The site on this exonuclease domain-containing protein from Moraxella poses a mixed chemical problem. Leucine, methionine and aromatic side chains lie among charged groups, spread over helices, strands and loops, so a binder has to cover nonpolar surface without stranding the polar atoms around it.

Target sequence: MNISAHALILDTETTGTKDPHVTEIAWLEIDTLLMPTGQHFNARFNPQKPIKYGASKVTGIYDEDVAECPPHTSFVMPQITYLIGHHISYDLSVLKNAGVDISNIKPICTCILARKFFGELPKFGLGALLTHFYPDDKQTYEMHAHGAYFDVLFTHKVLMALNERIEADDFETLFLNCLPKTMPFGKHKGKEFKDIPPDYKRWLARQDIDIALKMALEC

Starting minibinder, 66 residues: MERLRLVELSWTGQGRRLRRRARVPEGARILGVPIFTFRRREFYLPVLLPDGRPVFVRVLTEREMR

Predicted structure:
């Protein structure tokens, strides 16, 4: 049985930035031409911890809205290689908190791609990018932003616009363009990974770090 | 068998104002303006079907509109 054709675009709403548990998950499956396959998902979950007021104000999801929902640990992640999102490393950490094994998922971050290929732009938030590429969608974004399912759809439109410049023929190319080329912080900041002591790289790879950095260290 | 309706579209794309039509399934909700795909050299309209499924509907070309 095919679990995933090619890639998922995914977004989560959560309890807040500290130790986030998911309250809503949405995903859309796309093929290598970036076209929807028809497979999709959208559901709310009981995060089994209080939702921070700031998160509820942004998402419109309050404790009572999810009290009767299935627990967040009941989410079943499709078998996929590539996961796409705007700041997708955050969503991967949320999925990990829900019990998903993320170790073999290759992240494609539309924010990283935008910074890399459209570095001249002043802002890289999802709404700013969407309205930059599709000015006539501003009202639609303002009406529907911060719902997981619509943010997946907006991320998809942004990905399509980014790939008009990137011209990637497969998801592996998009993924490789999201990998850091040099150490982004710490003692060896700015060094290419080949110039970093192997024991430092092994130590860092064991820490709770961004999955794309972990994958770049393991090369 | 799905029933289609003809929808007029007006948006700014490729640096100019475009007016096209698309055959959209009845009950589908239009999600925004069309997206140009350089590989197919066509515009696609994102819509939500009544069952919540997101699909792309091809926008008619100028030739198809006569």
């Amino acid at each position: 049985m095919n679990i995933s054709a090619h890639a998922l675009i995914l977004d989560t709403e959560t309890t807040g930035t500290k130790d986030p548990h998911v309250t809503e998950i949405a995903w859309l499956e796309i093929d290598t031409l970036l076209m929807p396959t028809g497979q999709h998902f959208n559901a709310r979950f009981n995060p089994q911890k209080p939702i921070k007021y700031g998160a509820s104000k942004v998402t419109g999801i309050y404790d009572e809205d999810v009290a009767e929902c299935p627990p967040h640990t009941s989410f079943v992640m499709p078998q996929i290689t590539y996961l796409i999102g705007h700041h997708i490393s955050y969503d991967l950490s949320v999925l990990k908190n829900a019990g998903v094994d993320i170790s073999n998922i290759k992240p494609i971050c539309t924010c990283i791609l935008a910074r890399k290929f459209f570095g001249e732009l002043p802002k890289f938030g999802l709404g700013a990018l969407l309205t930059h590429f599709y000015p006539d969608d501003k009202q639609t974004y303002e009406m529907h932003a911060h719902g997981a399912y619509f943010d997946v759809l907006f991320t998809h439109k942004v990905l399509m616009a980014l790939n008009e410049r990137i011209e990637a023929d497969d998801f592996e190319t998009l993924f490789l363009n999201c990998l850091p080329k040099t150490m982004p912080f710490g003692k060896h900041k700015g060094k290419e990974f080949k110039d970093i002591p192997p024991d430092y790289k092994r130590w860092l790879a064991r820490q709770d770090i961004d999955i794309a950095l972990k994958m770049a260290l393991e090369c | 068998m799905e029933r289609l309706r003809l929808v007029e579209l007006s948006w700014t794309g490729q640096g100019r104002r475009l007016r096209r039509r698309a055959r959209v399934p009845e009950g589908a909700r239009i999600l925004g303006v069309p997206i140009f795909t350089f590989r197919r050299r066509e515009f696609y309209l994102p819509v939500l079907l009544p069952d919540g499924r997101p699909v792309f509907v091809r926008v008619l070309t100028e030739r198809e509109m006569r």

All structures here are predictions, and each mutation's effect on binding is computed from the modelled interface rather than measured.

## Variant 1: R40V

R40V ranks worse than the starting design. Binder R40 sits in a loop and only grazes target L33 and M35. With valine, the complex cannot be modelled reliably, and those marginal contacts do not explain why.

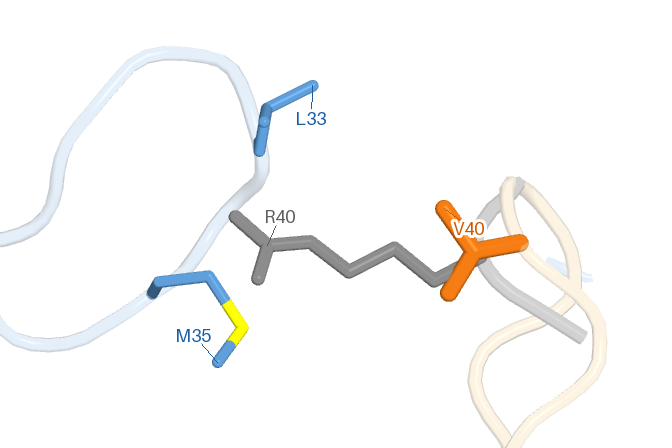
R40V laid onto the earlier design's pose near target L33 and M35, with the old side chain gray, the new one orange and target residues blue. Here and below, any dashes link polar atoms that lie close in one sampled model; the text follows the consensus of the predictions, so the two can differ.

## Variant 2: I35Y

I35Y also ranks worse than the start. On binder strand 3, I35 packs against target Y134, K157 and M160. The tyrosine variant has no dependable pose, possibly because its ring is too large for this space.

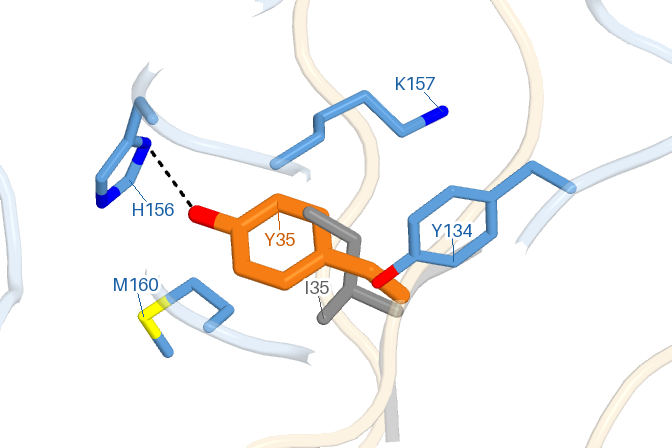
I35Y with target Y134, H156, K157 and M160.

## Variant 3: I35E

With I35E, the ranking is again worse, and the start remains the best design so far. The binder's placement becomes uncertain. Glutamate would put a charge where isoleucine covers target Y134, M160 and K157, and the cost of desolvating it may outweigh any attraction to the lysine.

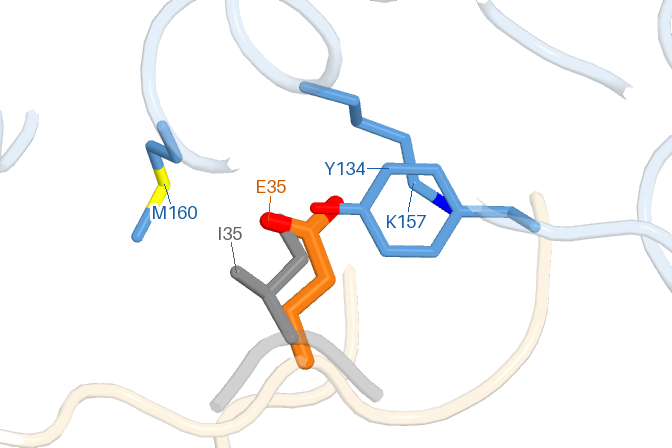
I35E with target Y134, K157 and M160.

## Variant 4: T37H

T37H ranks far better and is carried forward. Threonine on binder strand 3 scarcely reaches target M160, whereas histidine packs against it and hydrogen-bonds to the backbone of target L33. The imidazole ring plausibly suits this spot by serving both a nonpolar side chain and a polar backbone group. Elsewhere, binder F36 gains contact with target E164, and binder P54 loses contact with target Y149.

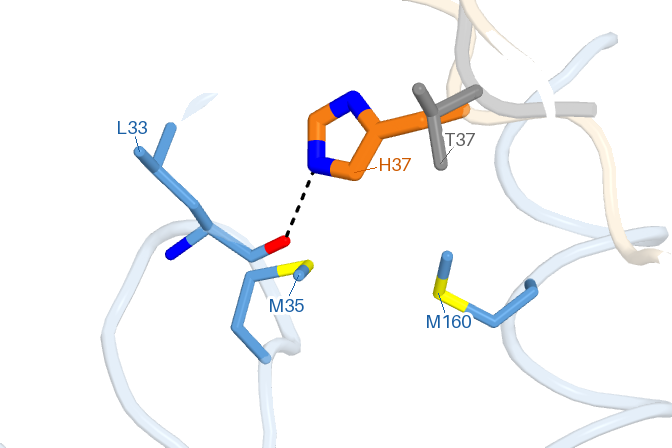
T37H with target L33, M35 and M160.

## Variant 5: F56Y

Adding F56Y to the T37H design leaves the ranking about the same, so it is not kept. F56, on binder strand 5, lies against target M35, P36, H156 and M160. Tyrosine adds a hydrogen bond to H156 but gives up M160, while binder P54 regains target Y149. The extra polar contact brings no evident benefit.

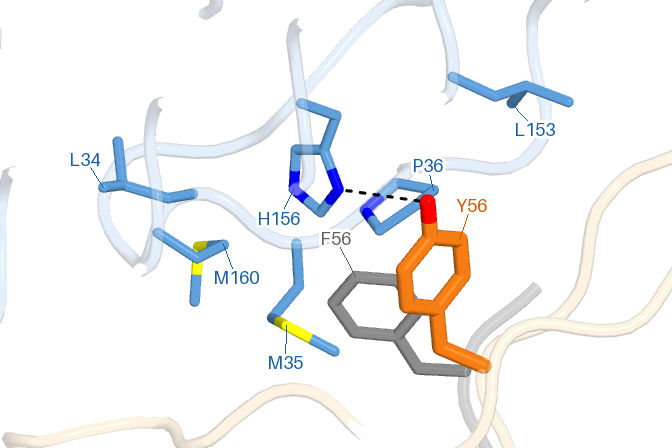
F56Y with target M35, P36, H156 and M160.

## Variant 6: G32E

G32E ranks far worse than the T37H design. This binder loop glycine lightly touches target D137 and K157, and the variant yields no trustworthy pose. Glutamate may repel D137 or distort the loop, in which binder V33 makes backbone hydrogen bonds to both target residues.

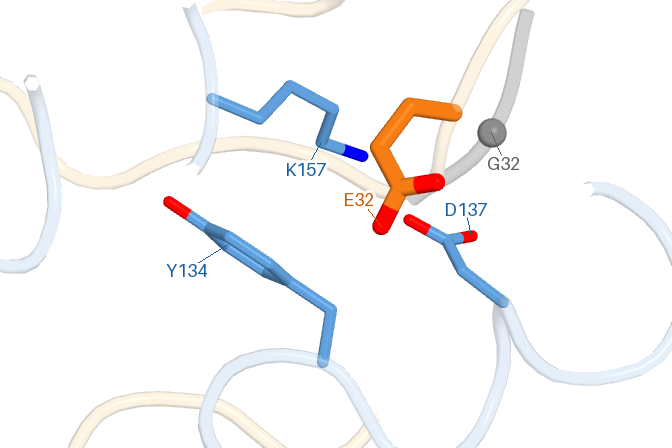
G32E laid onto the earlier design's pose near target Y134, D137 and K157.

## Variant 7: P54V

P54V ranks about level with the best design so far and is set aside. Proline on binder strand 5 contacts target L28, H40 and L153, and valine retains only the leucines. Binder D51 gains a backbone hydrogen bond to target H40, while binder L31 loses target F150. These exchanges may roughly cancel.

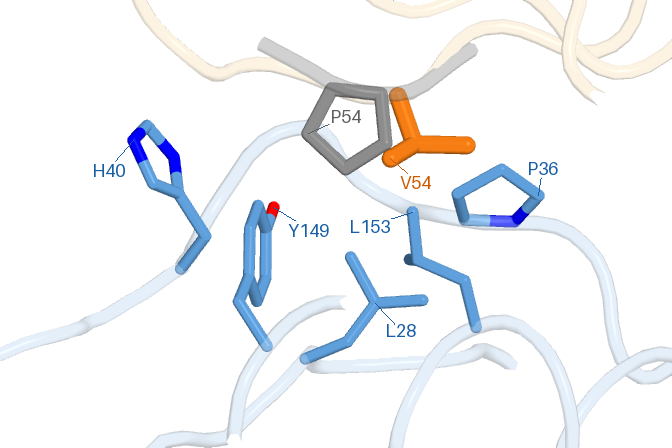
P54V with target L28, H40 and L153.

## Variant 8: H37N

The ranking is far worse with H37N, so histidine stays. Asparagine preserves both the hydrogen bond to the target L33 backbone and the packing against target M160, although binder F56 loses its own M160 contact. Such similar contacts hardly explain the large drop, but they suggest that the hydrogen bond alone is insufficient.

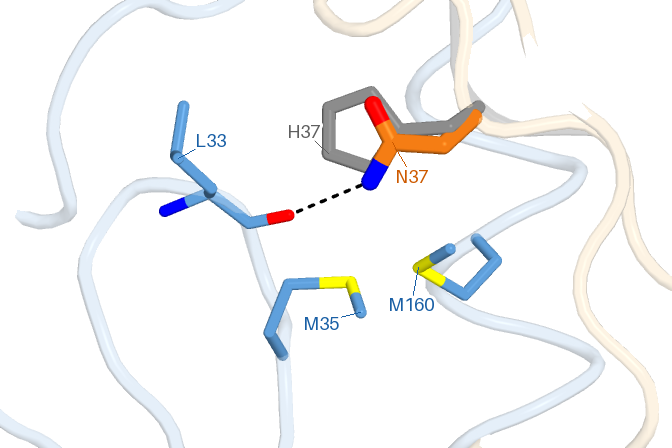
H37N with target L33, M35 and M160.

## Variant 9: F36R

F36R makes little difference to the ranking and is not retained. On binder strand 3, phenylalanine rests against target E164, and arginine converts this contact into a salt bridge. Binder H37 and F38 gain packing with target L33, and F38 also trades target E167 for L34. Competition from water may limit the value of the charge pair.

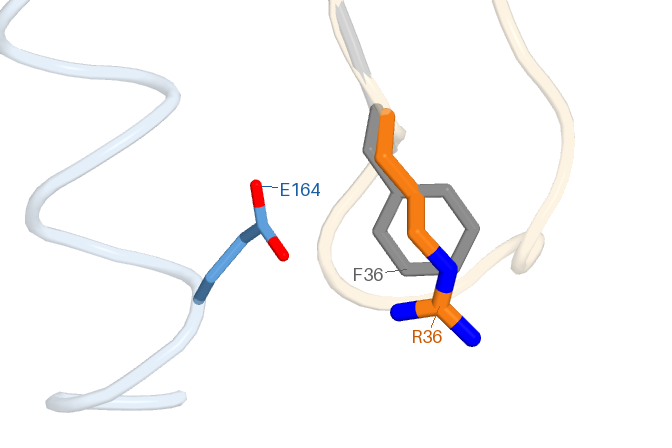
F36R with target E164.

## Variant 10: L48I

L48I ranks better, making T37H+L48I the best design so far. Leucine on binder strand 4 packs only against target Y149, while isoleucine also reaches target F150 and L153. Since the side chains are isomers, the gain probably reflects shape: branching nearer the backbone suits a strand and appears to fit this nonpolar helix face more closely.

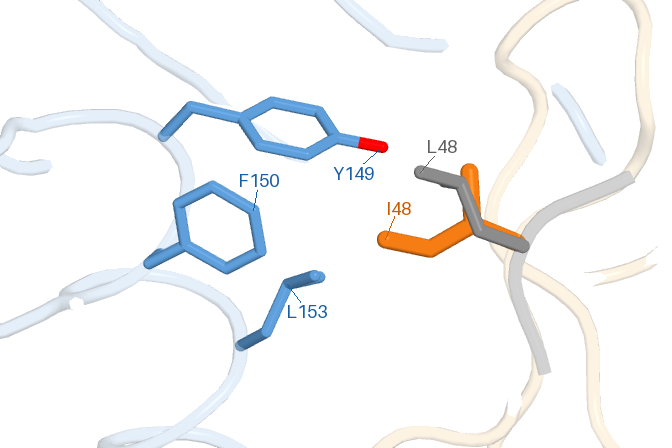
L48I with target Y149, F150 and L153.

## Variant 11: Q14R

Against T37H+L48I, Q14R ranks about the same and is dropped. The binder loop glutamine already hydrogen-bonds to target E164, and arginine substitutes a salt bridge. As at binder position 36, pairing a positive charge with this glutamate seems to add little to predicted binding.

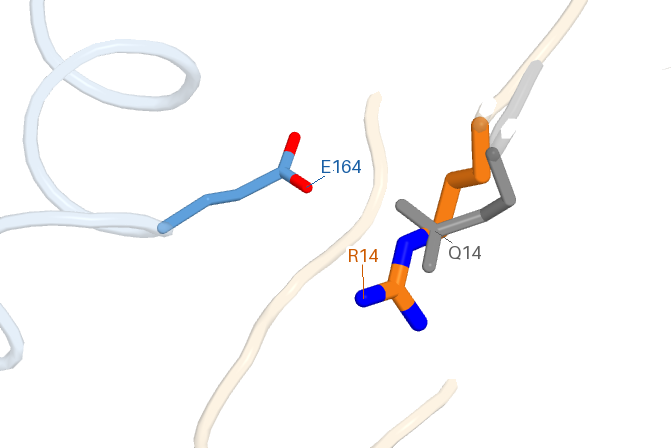
Q14R with target E164.

## Variant 12: P54H

P54H ranks worse than the best design so far. Histidine keeps proline's contacts with target L28 and L153, loses target H40, and both packs against and hydrogen-bonds to target Y149. Binder R40 also gains target M35. Given that valine is tolerated despite losing H40 packing too, histidine's bulk or polarity is the likelier cause.

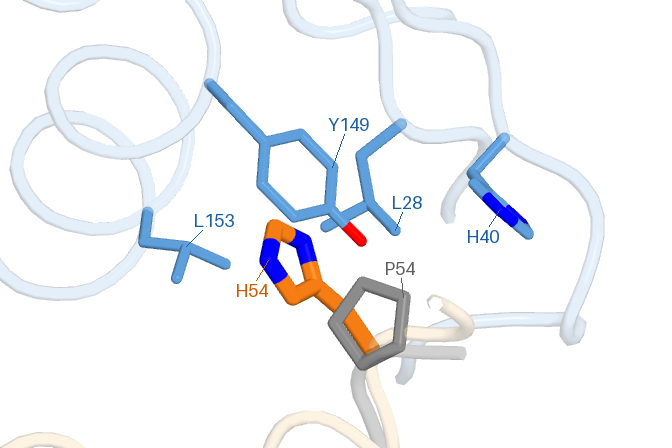
P54H with target L28, H40, Y149 and L153.

## Variant 13: F36W

The ranking is essentially unchanged by F36W, and phenylalanine stays. Tryptophan on binder strand 3 lies against target E164 just as phenylalanine does, and its larger ring finds no additional partner.

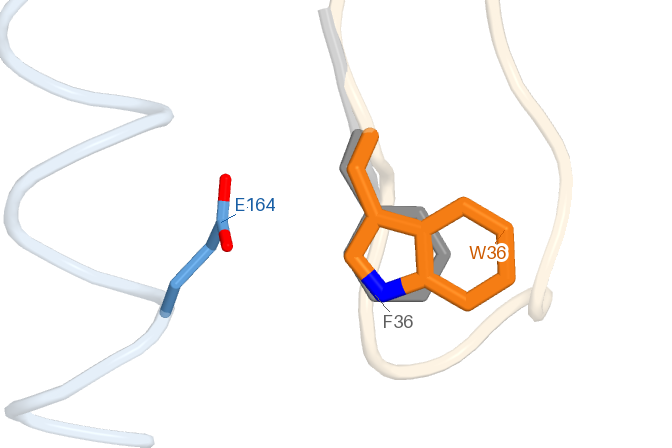
F36W with target E164.

## Variant 14: V55L

V55L ranks on a par with T37H+L48I and is not adopted. Either side chain on binder strand 5 merely brushes target P36, which may explain the indifference. Neighbouring binder P54 gains target P36 and G38 but loses L153.

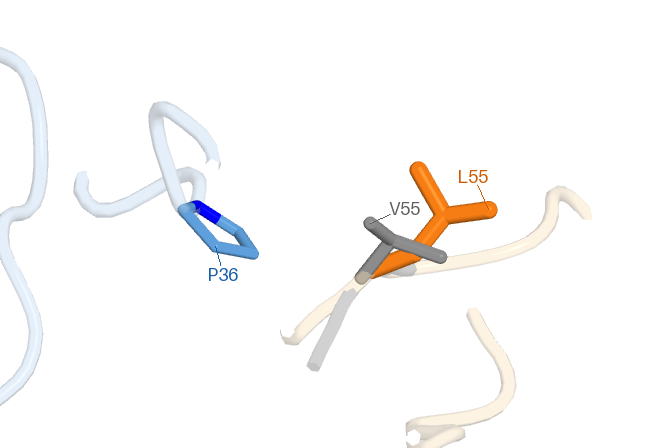
V55L with target P36.

## Variant 15: F56Y

F56Y, now made in T37H+L48I, ranks worse and is rejected. Here both rings pack against target M35, P36 and H156, and tyrosine again adds a hydrogen bond to H156. In neither background does the hydroxyl help, perhaps because the bond at best repays its desolvation. The contacts leave the difference between the two outcomes unexplained.

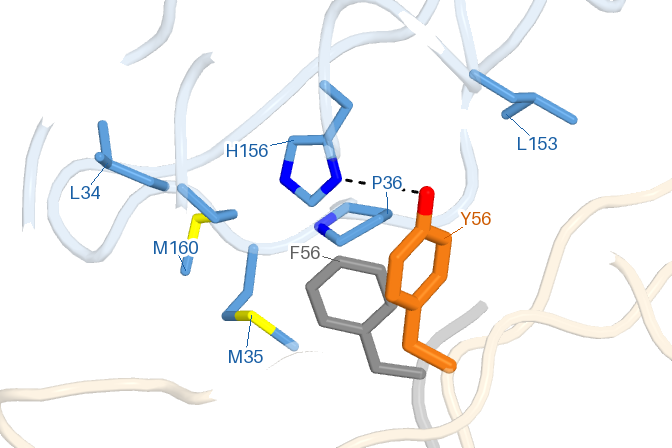
F56Y with target M35, P36, H156 and M160.

## Variant 16: H37M

H37M ranks far worse than the best design so far. Methionine preserves histidine's packing against target M35 and M160 but loses the hydrogen bond to the target L33 backbone. Binder I48 loses target Y149, while binder R39 gains packing with target D169 and a hydrogen bond to the target A168 backbone. Together with the threonine and asparagine results, this suggests that position 37 needs both the ring's shape and its hydrogen bonding.

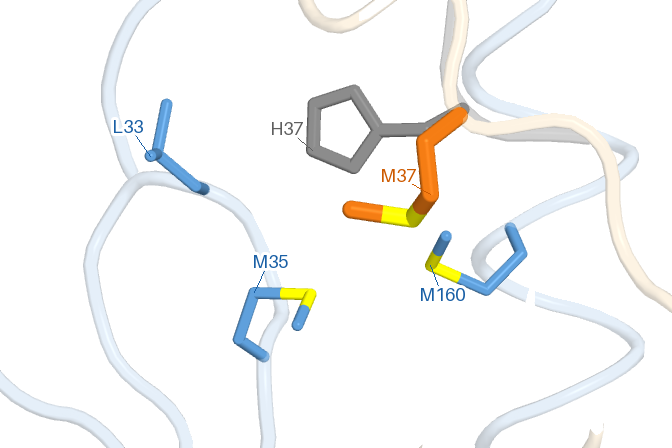
H37M with target L33, M35 and M160.

## The resulting design

The best design overall is T37H+L48I, which ranks far better than the start and has a confidently predicted interface.

Final sequence: MERLRLVELSWTGQGRRLRRRARVPEGARILGVPIFHFRRREFYLPVILPDGRPVFVRVLTEREMR

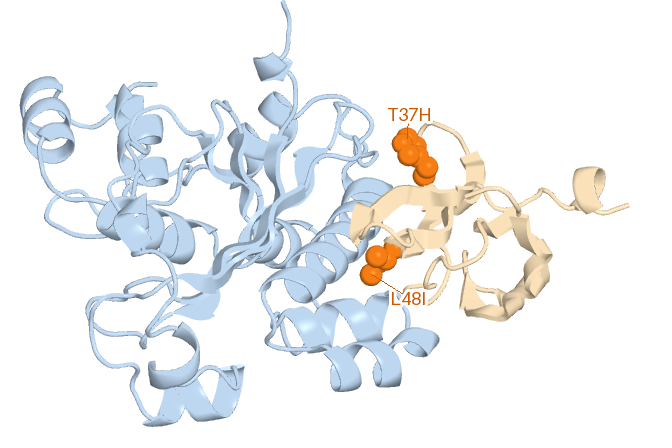
The final complex, with the target pale blue, the binder pale orange and the side chains changed by T37H+L48I as orange spheres.

## What the target wants

The predictions favor a nonpolar strand surface with well-placed polar contacts. At binder position 37 they prefer histidine, which covers target M35 and M160 while bonding to the target L33 backbone. They prefer isoleucine at position 48, against target Y149, F150 and L153, and at position 35, against target Y134, K157 and M160. Position 54 suits a compact proline or valine near target L28 and L153, and position 56 suits phenylalanine against target M35, P36 and H156.

Around this core, the model retains backbone hydrogen bonds from binder V33 and G52, and salt bridges from binder R17 and R39 to target D136 and D169, respectively, although no variant tests these directly. Binder positions 14, 36 and 55 tolerate the mutations tried, and salt bridges to target E164 offer no clear gain. On the binder, the predictions argue against tyrosine or glutamate at 35, glutamate in place of G32, valine at 40, histidine at 54, a hydroxyl on F56, and replacements for H37 that reproduce only part of its chemistry.